# Shaping a minibinder against bacterial riboflavin kinase

The starting design is a 78-residue minibinder that lays its β-strands and their connecting loops against a bacterial riboflavin kinase.

Target sequence: MIGGIIVHGDGLGKTLGYPTANIDVEPSSVRFESGVYAARATLHGKIYDAALVIIQSPWKVEAHLLDYAGPDIYGQELRIEPIQRVSSLERYDDIDELKAKIGRDITLVRQVFEDVAIREDRDDHVL

Starting design: RVFFKGISEDHPLVKIAEEVAGMPDRHELFVKAVNESEKLELVEKYFEWGSIFYVVRDSDGDEFALPFIGDSAYIDRV

The predicted pose of the binder on its target:
């Protein structure tokens, strides 16, 4: 479980069509390896599917809430739970290649949640 | 609001980061300040997901990576 206040990031994801919340959290409180994770985020008691990005060095934690269309959330507390690491991080200097990488990672995250929904539906009918 | 490891608080990179952190145009100001410094060289700018990172080399040849997060900056030795 990762929790922190949403702060302003670099705006890069927004310009690529993937707005991100940057999370103000101490590095010592996050024991997940660097990577892209399928995650569940809680914001004002509502739960969102998310892509969570953890970069251990140099330090950055950011999240993209899938299908979020609400108002700006800066200054609010986000609680986020990593479910599954889906991808590694890669350095880019080309914006088009970066956008393609993010799109692939988002597809992998969505696949994780599609698989979870199928399993939960089967378990409700059997158990 | 500069957090750093493996670098002195008096280091010119730390001083630049403290000066520009939290400013709306901090990326432009940071690059300008590093380029104007006789003690620092901007080696690289790269992206990882929605984040922008800089690598800066000092006069001793040591390299440091830096992102901005809100009003803060984090500096790690590479």
């Amino acid at each position: 479980m990762i929790g922190g206040i949403i702060v302003h990031g670099d705006g890069l994801g927004k310009t690529l069509g993937y707005p991100t919340a940057n999370i103000d959290v101490e590095p010592s409180s996050v024991r997940f390896e660097s990577g892209v994770y399928a995650a569940r985020a809680t914001l004002h008691g509502k739960i969102y599917d998310a892509a969570l990005v953890i970069i251990q060095s140099p330090w950055k934690v950011e999240a993209h809430l899938l299908d979020y269309a609400g108002p700006d959330i800066y200054g609010q507390e986000l609680r986020i739970e990593p479910i599954q690491r889906v991808s590694s991080l890669e350095r880019y200097d080309d914006i088009d290649e970066l956008k393609a990488k993010i799109g692939r990672d988002i597809t992998l995250v969505r696949q994780v949640f599609e698989d979870v929904a199928i399993r939960e539906d089967r378990d409700d009918h059997v158990l | 609001r500069v957090f750093f490891k493996g670098i002195s608080e008096d280091h010119p990179l730390v001083k630049i980061a403290e000066e520009v952190a939290g400013m709306p145009d901090r990326h432009e100001l940071f690059v300008k300040a590093v380029n104007e410094s006789e003690k620092l060289e901007l080696v690289e700018k790269y992206f990882e997901w929605g984040s922008i990172f800089y690598v800066v080399r000092d006069s001793d040849g040591d390299e440091f990576a830096l992102p901005f997060i809100g009003d803060s900056a984090y500096i790690d030795r590479v």

At the centre of the interface, binder Trp49 reaches from a loop into a largely hydrophobic pocket. On one side, the binder's second strand runs along target Arg91 and Tyr92. On the other, its third, fourth and fifth strands cover the target segment from Ser57 to Lys60, while its second helix approaches target Asp10.

All structures and binding outcomes here are computer predictions, not measurements. Each round mutates the best design so far, called the template, and mutations are carried forward only if they improve on it.

## The central loop and its flanking strands

Round 1 makes S51D in the third strand, where serine rests against target Lys60 and hydrogen-bonds to target Glu62. Predicted binding is weaker. The aspartate forms a salt bridge with Lys60, but it also brings negative charge close to target Asp10 and Glu62. That repulsion probably outweighs the new attraction.

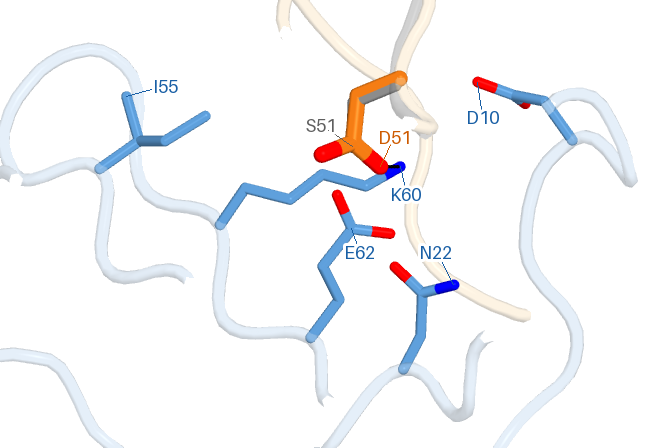
S51D near target Asp10, Lys60 and Glu62, with the old side chain in gray, the new one in orange and target residues in blue. Throughout, dashed lines are the polar contacts of just the one model drawn; a bond that most other predictions lack is treated as absent in the text.

Round 2 combines F47N and F53I. In the second strand, Phe47 touches target Leu12, Tyr92, Asp93, Ile95 and Leu98; in the third, Phe53 touches target Ile55, Pro58 and Lys60. The prediction hardly moves, so the template stands. Asn47 retains Leu12, Leu98 and a backbone pairing with Tyr92, while Ile53 retains only Pro58. New hydrogen bonds, from Asn47 to the Tyr92 backbone and from the binder's Ser51 backbone to target Glu62, may offset the lost packing.

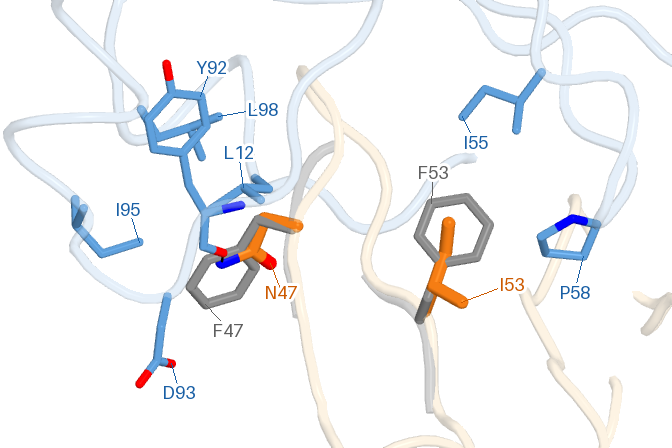
F47N and F53I among target Leu12, Ile55, Pro58, Tyr92 and Leu98.

Round 3 introduces P67L in the fourth strand, replacing a proline that lies against target Pro58. Expected affinity is about the same, and proline stays. Leucine reaches target Lys60 as well as Pro58, but the added nonpolar contact seems to bring little. At target Asp10, a salt bridge from binder Arg26 appears and a backbone hydrogen bond from binder Ile52 disappears.

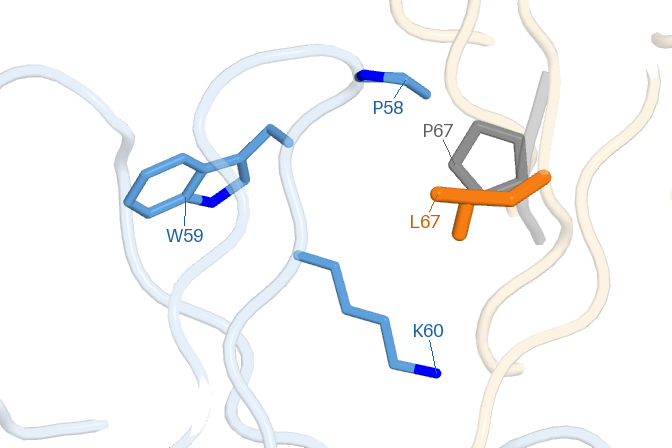
P67L beside target Pro58, Trp59 and Lys60.

In round 4, D76E lengthens a fifth-strand side chain that hydrogen-bonds to target Ser57 and touches Pro58. This is expected neither to help nor to hurt, and it is not kept. Glutamate preserves both interactions and adds a hydrogen bond to the backbone of target Trp59. The cost of ordering a more flexible chain may cancel that gain.

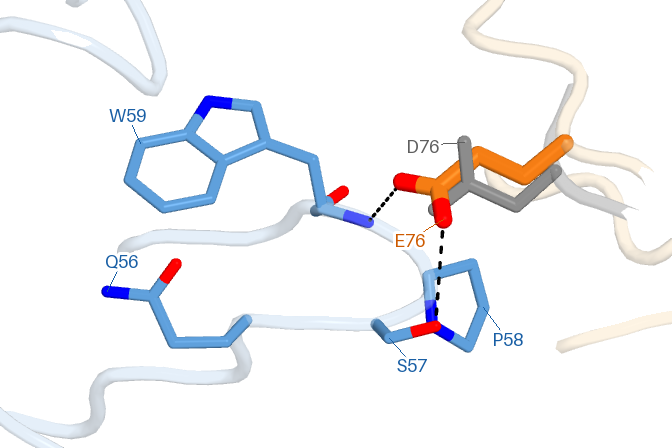
D76E beside target Ser57, Pro58 and Trp59.

Round 5 makes W49V in the central loop. The tryptophan sits among target Thr20, Val36, Ala51, Val53, His64, Ile102, Asp105 and Ile106, and donates a hydrogen bond to Asp105. Predicted binding is far weaker. The mutant cannot be placed reliably on the target, so no valine contacts can be described. A small side chain with no hydrogen-bond donor presumably cannot replace the indole as an anchor.

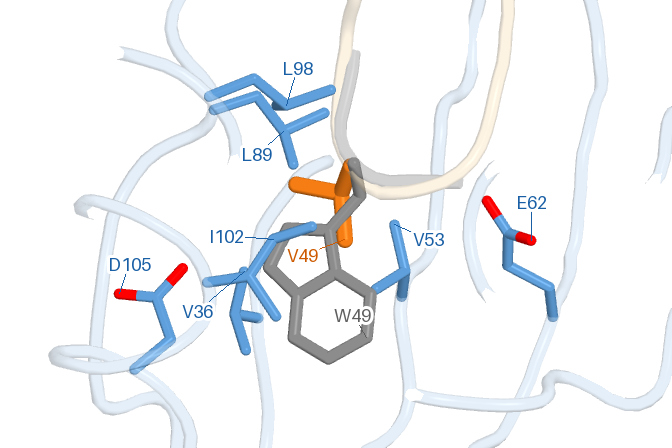
W49V with target Val36, Val53, Ile102 and Asp105.

## Across the sheet and out to its rim

Round 6 pairs E48I in the second strand with Y74R in the fifth. Glu48 leans on target Arg91, and Tyr74 on target Pro27 and Trp59. Together the mutations are expected to enhance affinity, and both enter the template. Ile48 keeps Arg91 and adds the nonpolar target residues Ile55 and Leu89. Arg74 keeps the tyrosine's partners and forms a salt bridge with target Glu26. Better hydrophobic burial, charge pairing or both could be responsible.

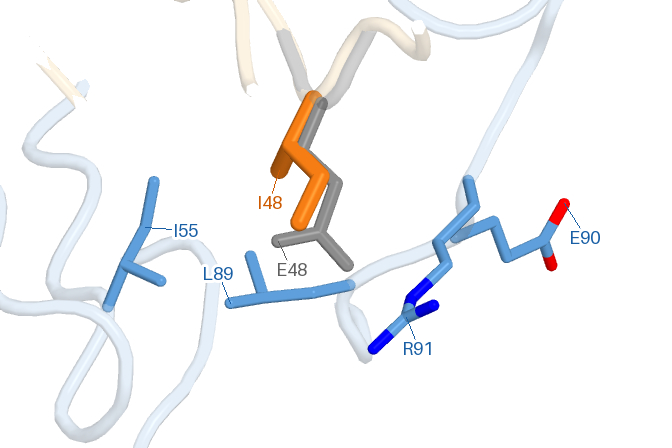
E48I among target Ile55, Leu89, Glu90 and Arg91.

Round 7 brings H27E in the second helix and A65F in the fourth strand. His27 touches and hydrogen-bonds to target Asp10, while Ala65 only grazes target Pro58. The pair is expected to hurt binding. Phe65 settles against Pro58, but Glu27 loses the hydrogen bond and sets one carboxylate beside another. The binder's Ser51 also loses its backbone bond to target Glu62. Repulsion near Asp10 would echo round 1, although the phenylalanine may contribute.

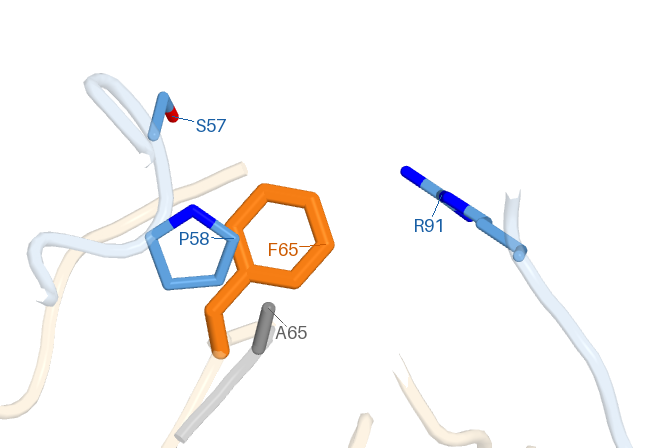
A65F with target Ser57, Pro58 and Arg91.

Round 8 tests I69S in the fourth strand, where isoleucine lies against target Trp59 and Lys60. Predicted binding becomes much stronger, and Ser69 joins the template. Serine gives up that packing and hydrogen-bonds to target Asn22. Other contacts shift too: binder Asp76 engages target Ser57 and Pro58, binder Phe53 and Pro67 leave Lys60, and binder Arg74 loses its salt bridge. A small polar group apparently suits this site, perhaps both through its own bond and by letting the sheet settle differently.

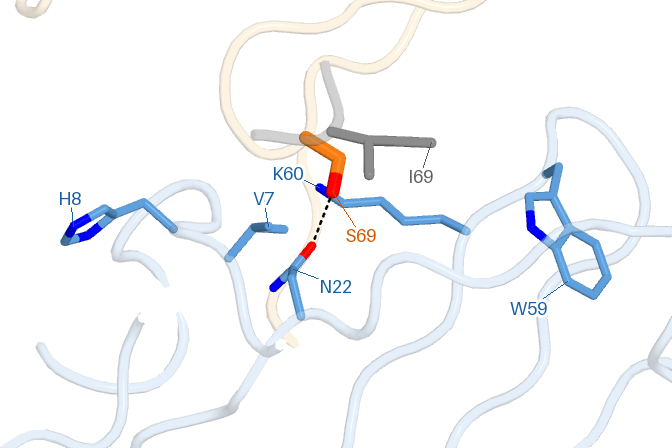
I69S near target His8, Asn22, Trp59 and Lys60.

Next door, round 9 makes F68E. Phe68 engages the target through a backbone hydrogen bond to Lys60. The mutation is expected to reduce affinity sharply. Glu68 lacks that bond and merely brushes target Asp10, and the link from binder Ser69 to target Asn22 is lost. The phenyl ring may help hold the strand in position, so a side chain can matter even when the backbone makes the contact.

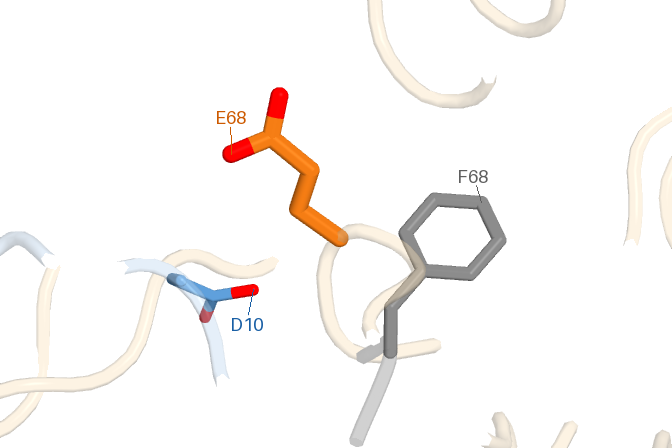
F68E near target Asp10, with the old binder superimposed on the new pose.

## Positions away from the contact surface

Round 10 combines E19A in the first helix with R77K in the fifth strand. Neither original residue has a lasting contact with the target. Predicted binding is essentially unchanged, and neither mutation is retained. The replacements also stay clear of the target, which likely explains the result.

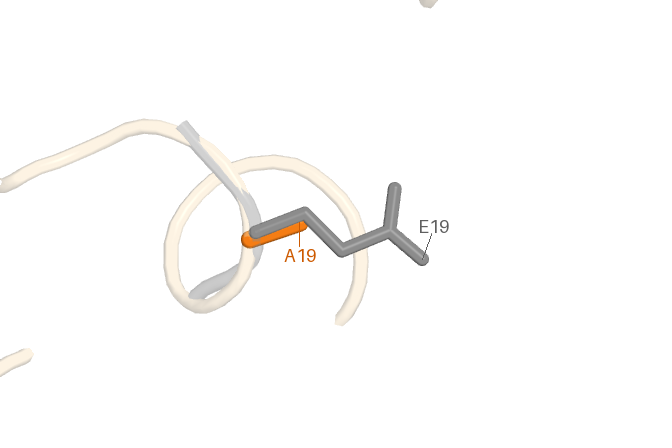
E19A, with no target residue near enough to be drawn.

Round 11 places S37D in a binder loop where serine has no regular partner on the target. No real change in affinity is predicted, so serine remains. Aspartate finds no partner either, suggesting that added negative charge is tolerated away from the target's acidic groups.

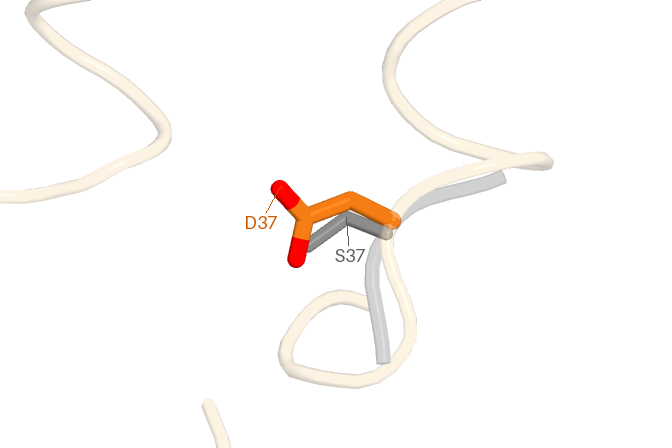
S37D, with no target residue within drawing range.

## The strands facing the target's loops

Round 12 makes F47I and R74M. Phe47 contacts target Leu12, Asp93, Ile95 and Leu98, and Arg74 lies along target Pro27 and Trp59. The result is weaker predicted binding. Ile47 keeps the backbone pairing with target Tyr92 but loses Asp93 and Ile95, while Met74 loses Pro27. Asn47 shed those same contacts in round 2 without a net penalty, which hints at a role for position 74, but neither round isolates a mutation.

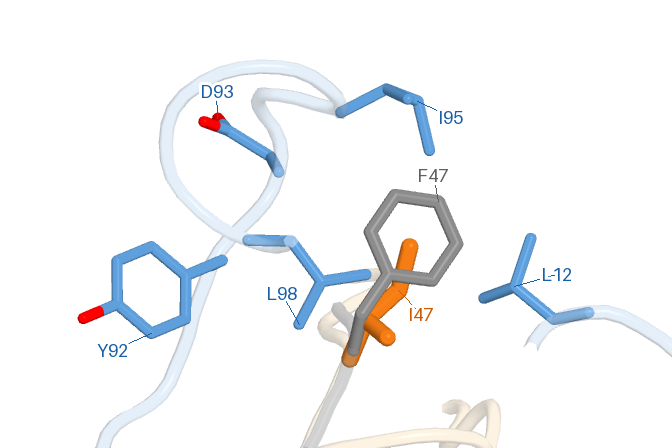
F47I among target Leu12, Tyr92, Asp93, Ile95 and Leu98.

Round 13 couples L66Q in the fourth strand with D76Y. Leu66 makes only glancing contact with target Pro58, whereas Asp76 touches it and hydrogen-bonds to target Ser57. This combination is expected to hurt greatly. Gln66 has no stable contact, and Tyr76 trades the Ser57 bond for packing and a backbone bond at target Trp59. Binder Ser69 and Ser51 lose their hydrogen bonds to target Asn22 and Lys60, respectively. Although other contacts form, either mutation might shift the sheet out of its preferred seat.

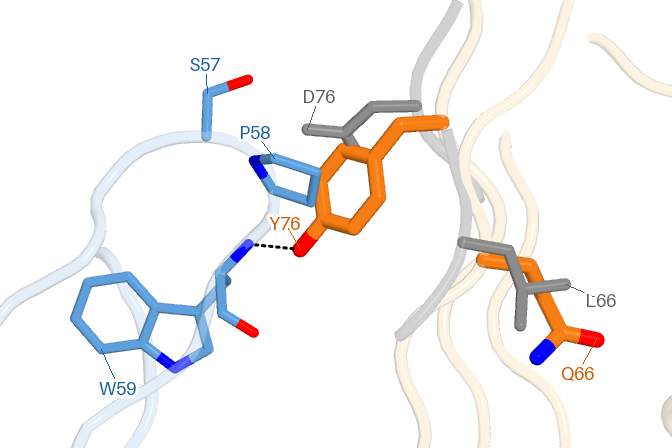
L66Q and D76Y with target Ser57, Pro58 and Trp59.

## Around target Lys60, Glu62 and Asp10

In round 14, G50V and S51N alter the residues just after the binder's tryptophan. Gly50 bonds through its backbone to target Glu62, and Ser51 hydrogen-bonds to target Lys60 and Glu62. Predicted binding is much weaker. Asn51 preserves the serine's bonds and adds contact with target Ile55. Val50 presses against target Leu12, Gly13 and Thr20 and loses the backbone bond. A branched side chain may crowd or distort this loop, though the asparagine could share the cost.

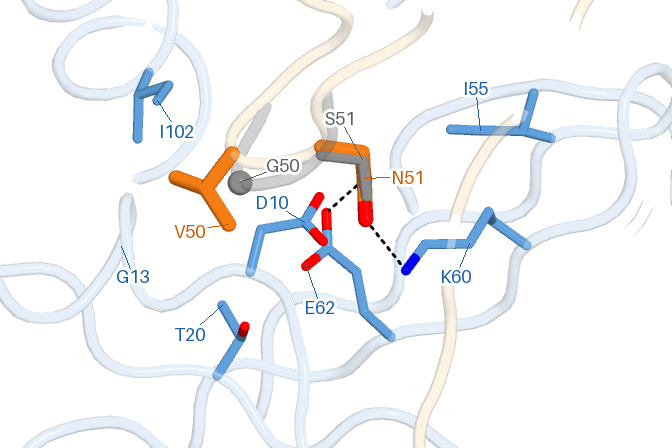
G50V and S51N among target Gly13, Thr20, Ile55, Lys60 and Glu62.

Round 15 makes P67T, at the fourth-strand proline resting on target Pro58. It is expected to help, and Thr67 is carried forward. Threonine keeps Pro58 and both touches and hydrogen-bonds to target Lys60. Leucine also reached Lys60 in round 3, on an earlier template, without benefit, so the hydroxyl is the likely source of the gain.

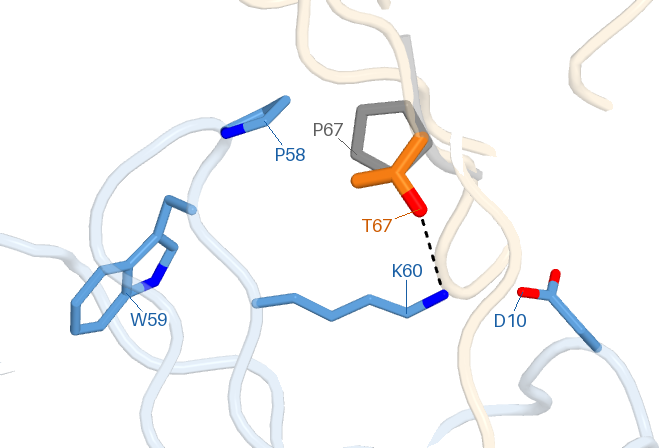
P67T beside target Pro58, Trp59 and Lys60.

Round 16 joins G50T with D76H. Gly50 supplies its backbone bond to target Glu62, and Asp76 meets target Ser57 and Pro58. The mutations are expected to reduce affinity. Yet Thr50 retains the backbone bond, touches target Gly13 and Thr20, and adds hydrogen bonds to Thr20 and Glu62, while His76 keeps the aspartate's partners. Apart from binder Arg74 leaving target Pro27, the contacts offer little explanation. Strain from replacing the loop glycine is one possibility.

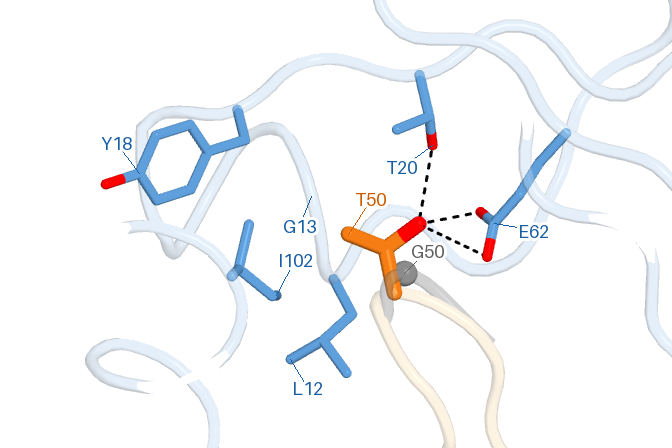
G50T among target Leu12, Gly13, Thr20 and Glu62.

Round 17 makes R26N in the second helix, where arginine forms a salt bridge with target Asp10. Predicted binding stays about level, and the template keeps arginine. Asn26 has no persistent target contact, and binder Ser51 loses its hydrogen bond to target Lys60. The salt bridge, which comes and goes in earlier rounds, probably contributes little.

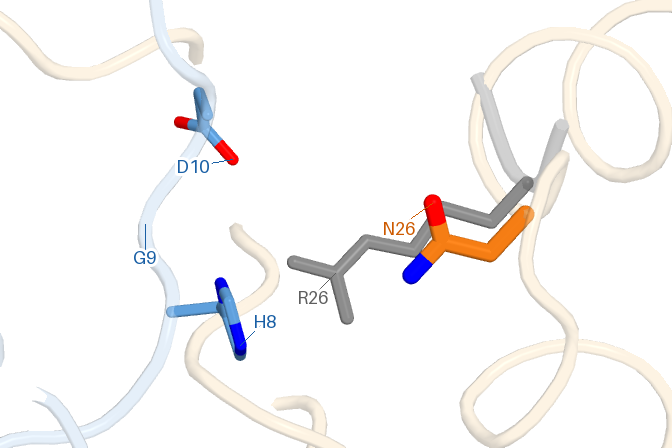
R26N near target His8, Gly9 and Asp10.

## What this target wants from a binder

The best design is the template from round 15, carrying E48I, P67T, I69S and Y74R. Its predicted binding is far stronger than that of the starting design, and its interface is modelled with confidence.

Final design: RVFFKGISEDHPLVKIAEEVAGMPDRHELFVKAVNESEKLELVEKYFIWGSIFYVVRDSDGDEFALTFSGDSARIDRV

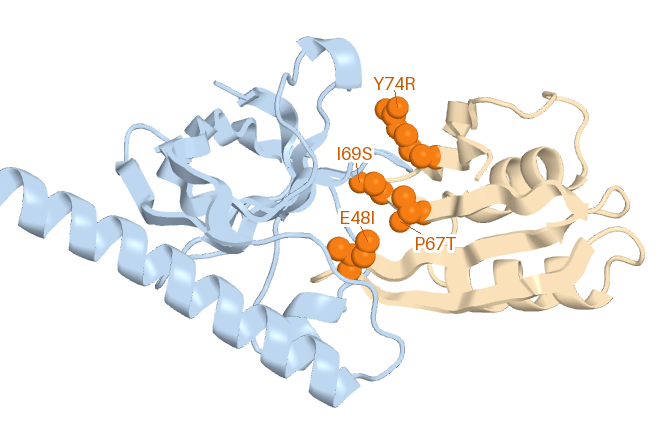
The final complex, with the target in pale blue, the binder in pale orange and side chains that differ from the start as orange spheres.

The predictions favor tryptophan at binder position 49, filling the hydrophobic pocket and bonding to target Asp105. They also favor keeping Gly50 and Ser51 against target Glu62, although the glycine is only ever replaced alongside another mutation. Along the binder's fourth strand, they favor small hydroxyl side chains on either side of Phe68: Thr67 for target Lys60 and Ser69 for target Asn22. Nonpolar Ile48 and positively charged Arg74 are favored as a pair on the binder's flanks.

Binder position 26 and the distant sites tested are more permissive. Position 76 accepts either acidic residue, and positions 47 and 53 tolerate at least one smaller combination. The changes to avoid, by these predictions, are shrinking the tryptophan anchor, adding bulk to the loop just after it, disturbing the fourth strand's hydrogen bonds, and placing negative charge near target Asp10 or Glu62.